Scientist: A methionine sits on a helix of our target, a bacterial aldehyde dehydrogenase sequence, and both chains of an antibody Fv gather around it.

The target is: MNISDETTAKEAIDMWRSKAPKEQLRRIRQAIETLELNQMHYENRGNEKGVIRSENAIDILSQRRMEIESEL

The starting Fv is: VH: EVQLVQSGAEVKKPGSSVKVSCKASGYTFTRKYIHWVRQAPGQGLEWIGEIDPKSGTTKYNQKFKDRATLTVDKSTSTAYMELSSLRSEDTAVYYCARDFSYERPGLFDVWGQGTLVTVSS VL: DIQMTQSPSSVSASVGDRVTITCKASQSISNYLAWYQQKPGKSPKLLIYKANNLMSGVPSRFSDSGSGTDFTLTISSLQPEDFATYFCQQHQSYPWTFGGGTKVEIK

Predicted complex (target, then binder):
């Protein structure tokens, strides 16, 4: 799954909802790590739109992570 | 442009303390860990600890945990490292470094220019 | 703590030479290895992250290989600007640890 923006972050969250909470957390953390690496790449090239897009996706995934963690 | 700018060189006596500052610019300060790493003259790199600027939460290399204190001031986007009970073997260049990966820490993509701390009797 | 053993400690080489630097971890670090370049009087610069991912602006003559415990950094054709000290660093687990460094010098 290719997570690069708000839309793909939301699609991924929806796809993962049927999985166990620990598996959802594992996938979310991995996706955030990938987005952070991409964000670093965008920042080094001066791509501000890519940085913001990555931040927005990370924020969506982080909110979902907090929701799952609060239910455990 | 992302930058980390450190305070100037210091000369200290054994037993004293030093506080090094690291001012961040060009990015959202609270979204990235700040690490501190030192390098004794002609030697390798040694990780001291990290701080999460959002929460103030710290982790320390066990070697330094009783002497090092990491803090931040969010309002000035500045990180601080204080090292107490200084010894001559603490003579080193002290670097702050940004970790770009909040979820997988330990990758230092932006470094400060370094602060030489000399401890001599 | 995961010990990072780097070899050689120094190498004398000429422009155009192929240079290989090795780094061994005392236990598996998967692919969580970074390489830094440090020129005299300067801060370290991240070259390669997560084994074999070049930072933007790093020339293609730099590469690494390996996984688990054994890693190599290769400079395929040494250039004048590559004379520096190189460090490996693991970020598999706390505390983060560095290799002892390899100084690449003009022969």
């Amino acid at each position: 799954m290719n997570i690069s923006d708000e839309t793909t972050a939301k699609e991924a969250i929806d796809m993962w909802r049927s999985k166990a909470p620990k598996e959802q957390l594992r996938r979310i953390r991995q996706a955030i790590e990938t987005l952070e690496l991409n964000q670093m790449h965008y920042e080094n090239r001066g791509n501000e739109k890519g940085v913001i897009r990555s931040e927005n996706a990370i924020d969506i995934l982080s909110q979902r992570r907090m929701e799952i963690e609060s239910e455990l | 442009e992302v930058q980390l700018v450190q305070s100037g060189a210091e000369v200290k006596k054994p037993g004293s303390s030093v506080k090094v500052s690291c001012k961040a610019s060009g990015y959202t300060f609270t979204r990235k860990y700040i690490h501190w790493v030192r390098q004794a003259p002609g030697q390798g790199l040694e990780w001291i600890g990290e701080i999460d600027p959002k929460s103030g939460t710290t982790k320390y290399n066990q070697k330094f945990k009783d002497r090092a204190t990491l803090t931040v001031d969010k309002s000035t986007s500045t990180a601080y490292m204080e090292l107490s009970s200084l010894r001559s073997e603490d003579t080193a260049v002290y670097y702050c470094a940004r970790d770009f990966s909040y979820e997988r820490p330990g990758l230092f993509d932006v470094w400060g220019q370094g602060t030489l701390v000399t401890v001599s009797s | 703590d995961i010990q990072m053993t780097q070899s050689p400690s120094s190498v004398s080489a000429s422009v155009g030479d192929r240079v290989t630097i090795t780094c061994k971890a005392s236990q598996s670090i998967s692919n969580y290895l970074a390489w830094y370049q440090q020129k005299p009087g300067k801060s370290p610069k991240l070259l390669i992250y997560k084994a074999n991912n070049l930072m933007s602006g790093v020339p293609s003559r730099f590469s690494d290989s390996g996984s688990g415990t054994d890693f190599t950094l290769t400079i395929s054709s040494l250039q004048p600007e590559d004379f520096a000290t190189y460090f490996c660093q693991q970020h598999q687990s706390y505390p983060w640890t560095f290799g002892g460094g390899t100084k690449v010098e003009i022969k």

Numbering runs sequentially along each chain. What surrounds that methionine?

Colleague: It is the target's Met40, with Leu37 and His41 nearby and the acidic Glu36 and Glu43 on either side. Every structure and binding outcome here is a computed prediction, with no measurement behind it.

Scientist: Heavy-chain Phe100, in CDR-H3, lies against the target's Glu36, Leu37 and Met40. What does Phe100Met do?

Colleague: It is predicted to weaken binding greatly, so the starting design stays. The Fv has no reliable placement, leaving no contacts to read. Perhaps a flexible side chain holds the loop's shape less well than a ring.

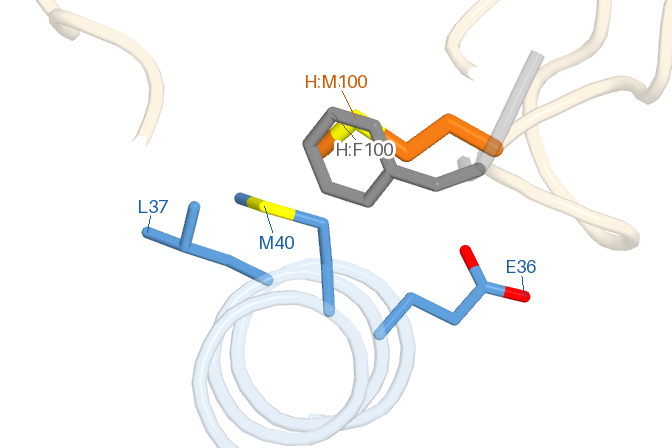
Heavy-chain Phe100Met, with the old side chain gray, the new one orange, and target Glu36, Leu37 and Met40 blue. Only one of the repeated predictions is pictured each time, with dashes for its possible hydrogen bonds; the text counts only contacts that most of the models share.

Scientist: What about heavy-chain Tyr33Leu/Tyr102Leu? Tyr33 in CDR-H1 has no steady target contact, while Tyr102 in CDR-H3 makes a backbone hydrogen bond to the target's Glu36.

Colleague: Predicted affinity rises, and this becomes the best design so far. Leu102 keeps the backbone bond, which needs no aromatic ring, and Leu33 still has no steady partner. Heavy-chain Ser101 now rests against Glu36, and light-chain Tyr49 gains packing and a hydrogen bond with the target's His41. The interface may settle better, though neither swap can be credited alone.

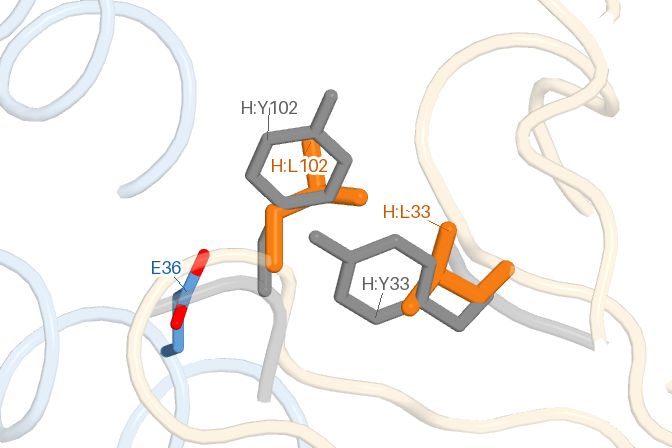
Heavy-chain Tyr33Leu/Tyr102Leu with target Glu36.

Scientist: Heavy-chain Arg31, in CDR-H1, touches the target's Glu55 and forms salt bridges with it and Asp59. How does Arg31Lys fare?

Colleague: That design is predicted to bind more weakly, so arginine stays. Lysine makes the same contacts, although heavy-chain Ser101 loses its packing against the target's Glu36. Arginine's broad charged group may suit the acids better, but the local contacts don't explain the difference.

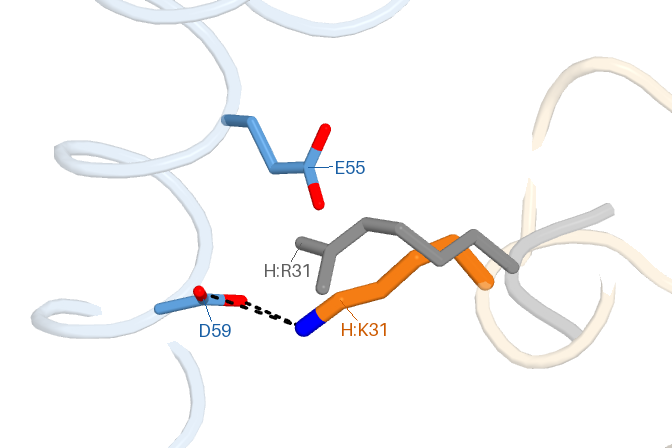
Heavy-chain Arg31Lys with target Glu55 and Asp59.

Scientist: Consider heavy-chain Glu103Ala/light-chain Leu54Asn. Glu103 in CDR-H3 lies against the target's Arg29, Ile32 and Glu33, forms salt bridges with Arg29 and Arg65, and makes a backbone hydrogen bond to Glu36. Leu54 in CDR-L2 only grazes the target's His41.

Colleague: The pair is predicted to be harmful and is dropped. Ala103 keeps the packing but loses the salt bridges and backbone bond, Asn54 has no steady contact, and the Fv sits differently. Removing an acid from beside the arginines is a plausible cause, though the swaps aren't separated.

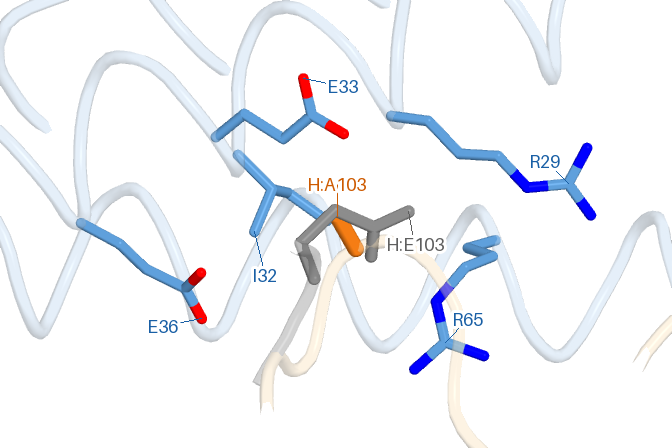
Heavy-chain Glu103Ala with target Arg29, Ile32, Glu33, Glu36 and Arg65.

Scientist: Light-chain Ser56, in CDR-L2, brushes the target's His41, Asn44 and Arg45. What happens with Ser56Glu?

Colleague: Predicted affinity is about unchanged, and serine stays. Glutamate lies against Asn44 and Arg45 and forms a salt bridge with the latter. Meanwhile, heavy-chain Phe100 and Ser101 lose packing with the target's Glu36, as does light-chain Tyr49 with His41. The gains and losses may cancel.

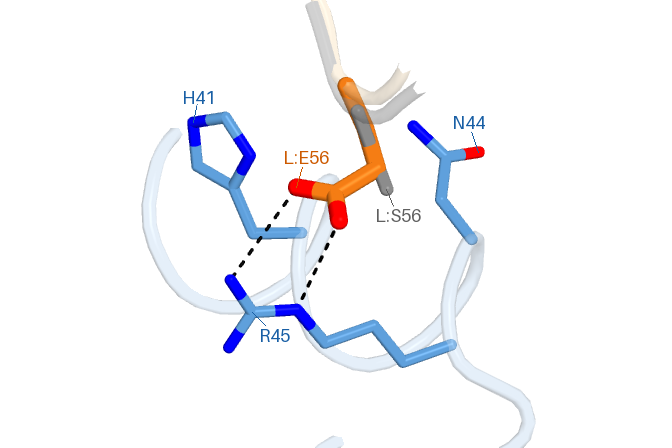
Light-chain Ser56Glu with target His41, Asn44 and Arg45.

Scientist: And heavy-chain Phe100Asn/Glu103Tyr? Phe100 currently touches the target's Glu36 and Met40, and Glu103 pairs with its Arg29 and Arg65.

Colleague: Together they are predicted to be severely damaging, and neither is kept. No dependable arrangement of the complex emerges. Losing the ring beside Met40, the charge beside the arginines, or both could be responsible.

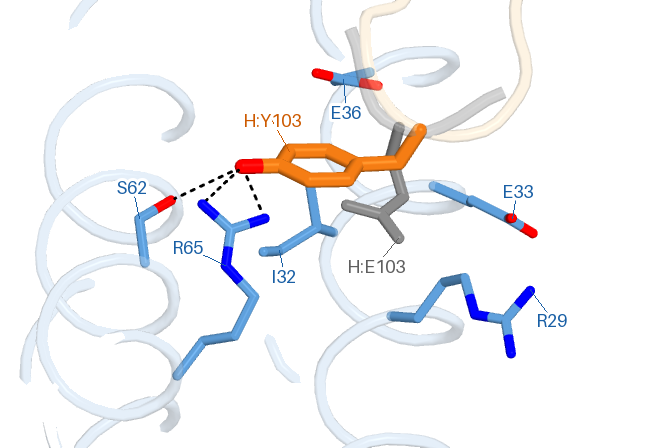
Heavy-chain Glu103Tyr with target residues including Arg29, Glu36 and Arg65.

Scientist: Take heavy-chain Thr57Ser/Asp109Asn. Thr57 in CDR-H2 has no steady target contact. Asp109 in CDR-H3 rests against the target's Met40, close to its Glu43.

Colleague: This is predicted to strengthen binding, and both swaps join the best design so far. Asn109 still touches Met40, while Ser57 finds no steady partner. Asparagine is about aspartate's size but neutral, so relief of repulsion from Glu43 is the likely reason, although that swap isn't tried alone.

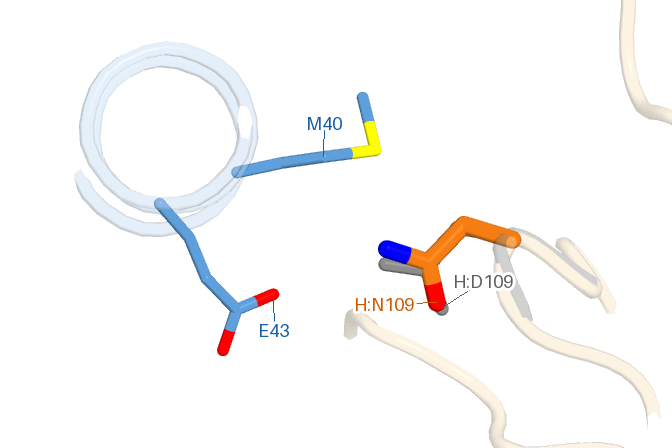
Heavy-chain Asp109Asn with target Met40 and Glu43.

Scientist: Heavy-chain Tyr27 in CDR-H1 skims the target's Glu43, and light-chain Met55 in CDR-L2 meets its Met40. What comes of Tyr27Asp/Met55Gly?

Colleague: Predicted affinity falls sharply, so both are discarded. The Fv can't be placed with confidence. Glycine removes a nonpolar neighbour of Met40, and aspartate may bring negative charge near Glu43 or unsettle its own loop. Either swap could account for the fall.

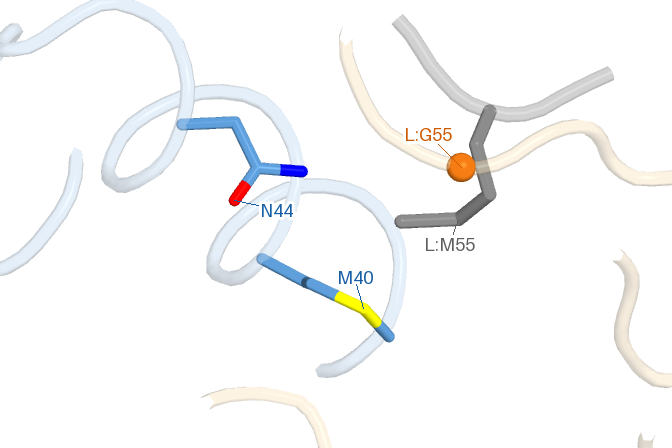
Light-chain Met55Gly with target Met40 and Asn44.

Scientist: Heavy-chain Phe100 now touches the target's Glu36, Gln39 and Met40. What does Phe100Pro do?

Colleague: The design is predicted to bind much more tightly and becomes the best design so far. Proline touches only Met40, and heavy-chain Glu103 regains a salt bridge with the target's Arg29, absent in the preceding best design. Proline restricts the backbone, so it may hold CDR-H3 in a shape that suits the helix. That would also fit the poor showing of the flexible methionine and asparagine here.

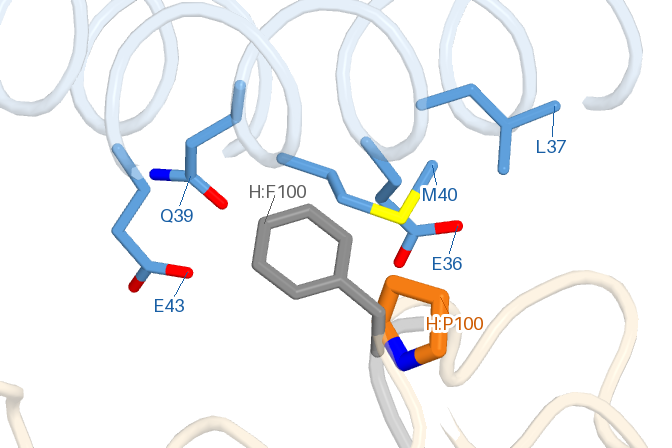
Heavy-chain Phe100Pro with target Glu36, Leu37, Gln39, Met40 and Glu43.

Scientist: Heavy-chain Asn109 sits against the target's Met40. How about Asn109Phe?

Colleague: It is predicted to weaken binding, and asparagine stays. The ring reaches the target's Met40, Glu43 and Asn44, and light-chain Met55 and Ser56 gain contacts with Asn44. Heavy-chain Arg104 forms a salt bridge with the target's Glu33, while heavy-chain Glu103 loses its packing there. Despite the added contacts, the bulk may shift the Fv into a poorer fit.

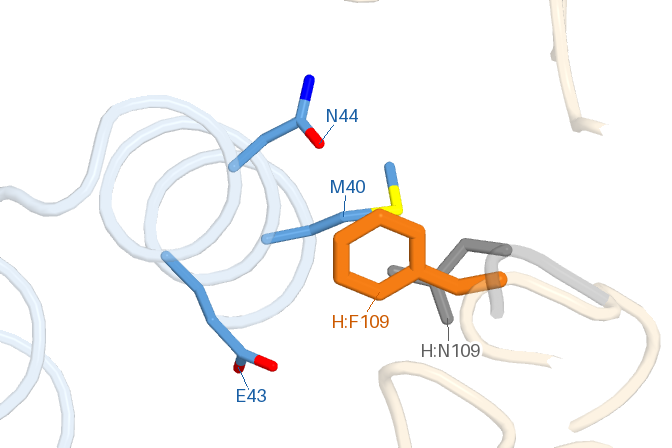
Heavy-chain Asn109Phe with target Met40, Glu43 and Asn44.

Scientist: What of heavy-chain Arg31Tyr/Ser101Lys? Arg31 touches the target's Glu55 and pairs with its Asp59. Ser101, in CDR-H3, nestles against the target's Glu36 and hydrogen-bonds to it.

Colleague: The combination is predicted to be very harmful and isn't kept. Tyr31 touches Glu55 but loses the salt bridge, and Lys101 hardly meets Glu36 despite its opposite charge. Heavy-chain Lys32 gains a salt bridge with Glu55, apparently too little compensation. Both lost polar contacts may matter.

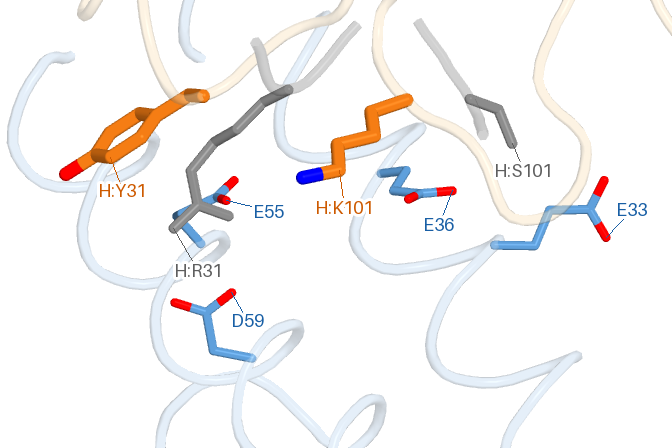
Heavy-chain Arg31Tyr/Ser101Lys with target Glu33, Glu36, Glu55 and Asp59.

Scientist: Light-chain Tyr49, a framework residue, lies across the target's Leu37, Met40 and His41 and hydrogen-bonds to His41. What follows from Tyr49Lys?

Colleague: Predicted affinity falls steeply, so tyrosine remains. Lysine retains only the Leu37 contact. This patch seems to suit a broad ring with a polar tip, which a thin, charged chain can't imitate.

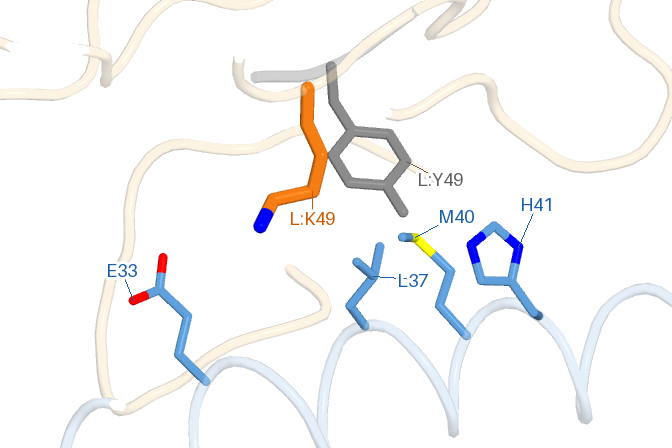
Light-chain Tyr49Lys with target Glu33, Leu37, Met40 and His41.

Scientist: Consider heavy-chain Arg98Asn/light-chain Tyr32Thr. Arg98 in CDR-H3 forms a salt bridge with the target's Glu43, and Tyr32 in CDR-L1 just reaches its Glu33.

Colleague: This design is predicted to bind more weakly and is set aside. Neither new residue holds a target contact. Heavy-chain Lys32 pairs with Glu43 instead, giving up its hydrogen bond to the target's Gln39, and heavy-chain Glu103 loses its bridge to the target's Arg29. Removing Arg98 is the likelier cause, but the light-chain swap may contribute.

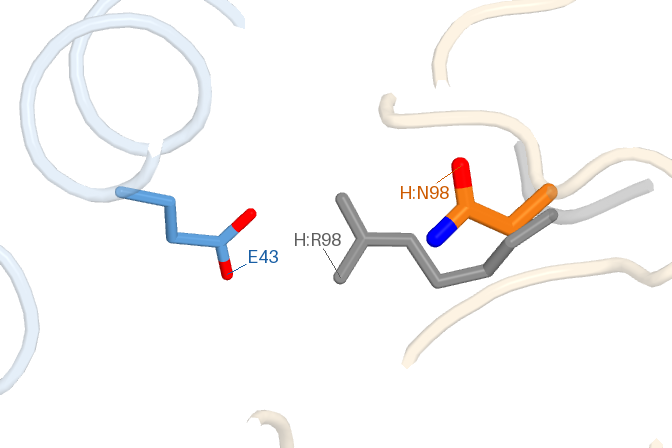
Heavy-chain Arg98Asn with target Glu43.

Scientist: Back at heavy-chain Asn109, beside the target's Met40, what does Asn109Met do?

Colleague: It is predicted to be highly damaging, so asparagine stays. Methionine touches the target's Met40 and Asn44, with the same gains elsewhere as phenylalanine, while light-chain Lys50 loses its salt bridge to the target's Glu33. Both larger, nonpolar replacements fare poorly, suggesting that this position prefers something compact and polar.

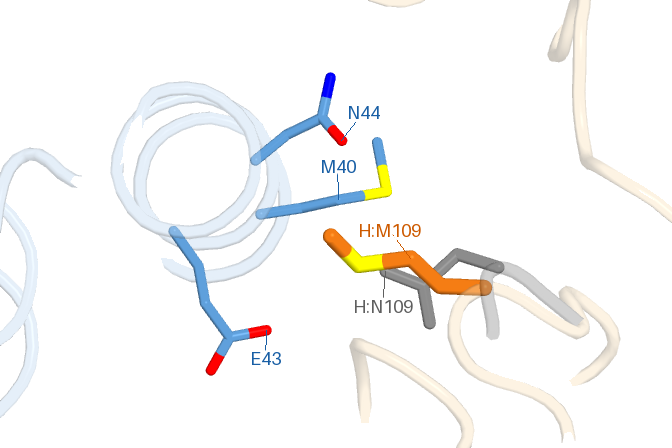
Heavy-chain Asn109Met with target Met40, Glu43 and Asn44.

Scientist: Light-chain Ser56 now hydrogen-bonds to the target's Asn44. And Ser56Thr?

Colleague: The swap is predicted to be tolerated, with no clear gain, and isn't carried forward. Threonine hydrogen-bonds to the target's His41 instead and rests against its Asn44 and Arg45, apparently an even trade.

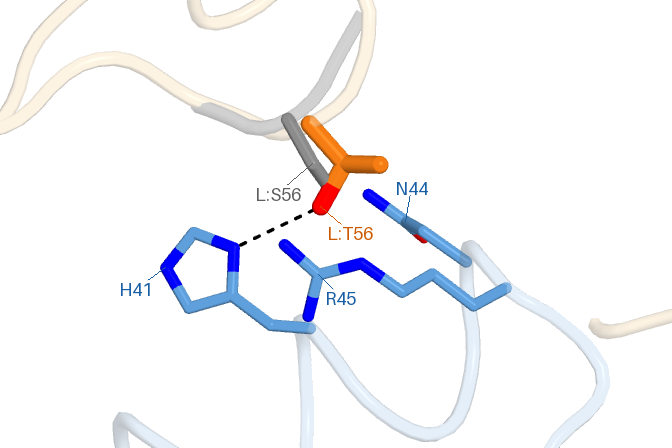
Light-chain Ser56Thr with target His41, Asn44 and Arg45.

Scientist: How does heavy-chain Glu103Tyr/light-chain Ser56Leu fare? Glu103 bridges the target's Arg29 and Arg65, and Ser56 has that bond to Asn44.

Colleague: It is predicted to weaken binding greatly, and both are dropped. Tyr103 keeps the backbone bond to the target's Glu36 and touches its Ile32, Glu36 and Arg65, but the salt bridges vanish. Leu56 trades its hydrogen bond for packing against the target's Asn44 and Arg45. Since light-chain position 56 accepts other swaps, the lost charge is the stronger suspect, though it isn't isolated.

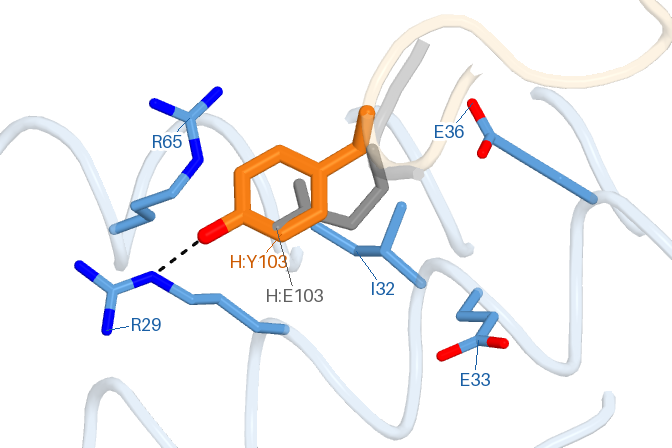
Heavy-chain Glu103Tyr with target Arg29, Ile32, Glu33, Glu36 and Arg65.

Scientist: Which design is best overall?

Colleague: The one carrying heavy-chain Tyr33Leu/Thr57Ser/Phe100Pro/Tyr102Leu/Asp109Asn, with the light chain unchanged. It is predicted to bind much more tightly than the start, and its interface is confidently modelled.

Its sequence is: VH: EVQLVQSGAEVKKPGSSVKVSCKASGYTFTRKLIHWVRQAPGQGLEWIGEIDPKSGSTKYNQKFKDRATLTVDKSTSTAYMELSSLRSEDTAVYYCARDPSLERPGLFNVWGQGTLVTVSS VL: DIQMTQSPSSVSASVGDRVTITCKASQSISNYLAWYQQKPGKSPKLLIYKANNLMSGVPSRFSDSGSGTDFTLTISSLQPEDFATYFCQQHQSYPWTFGGGTKVEIK

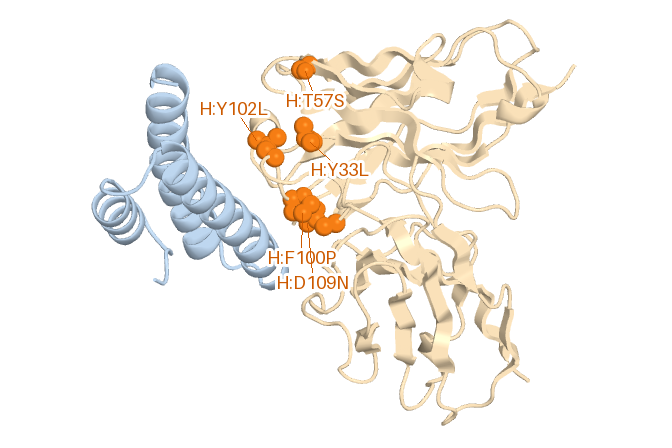
The whole final complex, with the target pale blue, the binder pale orange, and side chains that differ from the start as orange spheres.

Scientist: So what does this target want from a binder?

Colleague: Around the target's Met40, the predictions favor a rigid proline at heavy-chain 100, a compact, neutral asparagine at heavy-chain 109 and an aromatic tyrosine at light-chain 49, probably supported by light-chain Met55. Facing the target's Glu55 and Asp59, they prefer arginine at heavy-chain 31, even over lysine.

On the less direct evidence of paired swaps, they favor heavy-chain Glu103 for the target's Arg29 and Arg65, heavy-chain Arg98 for its Glu43, and a small hydrogen-bonding serine at heavy-chain 101 for its Glu36. Heavy-chain 102 bonds through its backbone and accepts leucine, while light-chain 56 takes serine, threonine or glutamate.

They argue against a flexible residue at heavy-chain 100, bulk or probably negative charge at heavy-chain 109, and giving up established salt bridges. On this surface, they appear to favor loop shape and matched charges over simply adding contacts.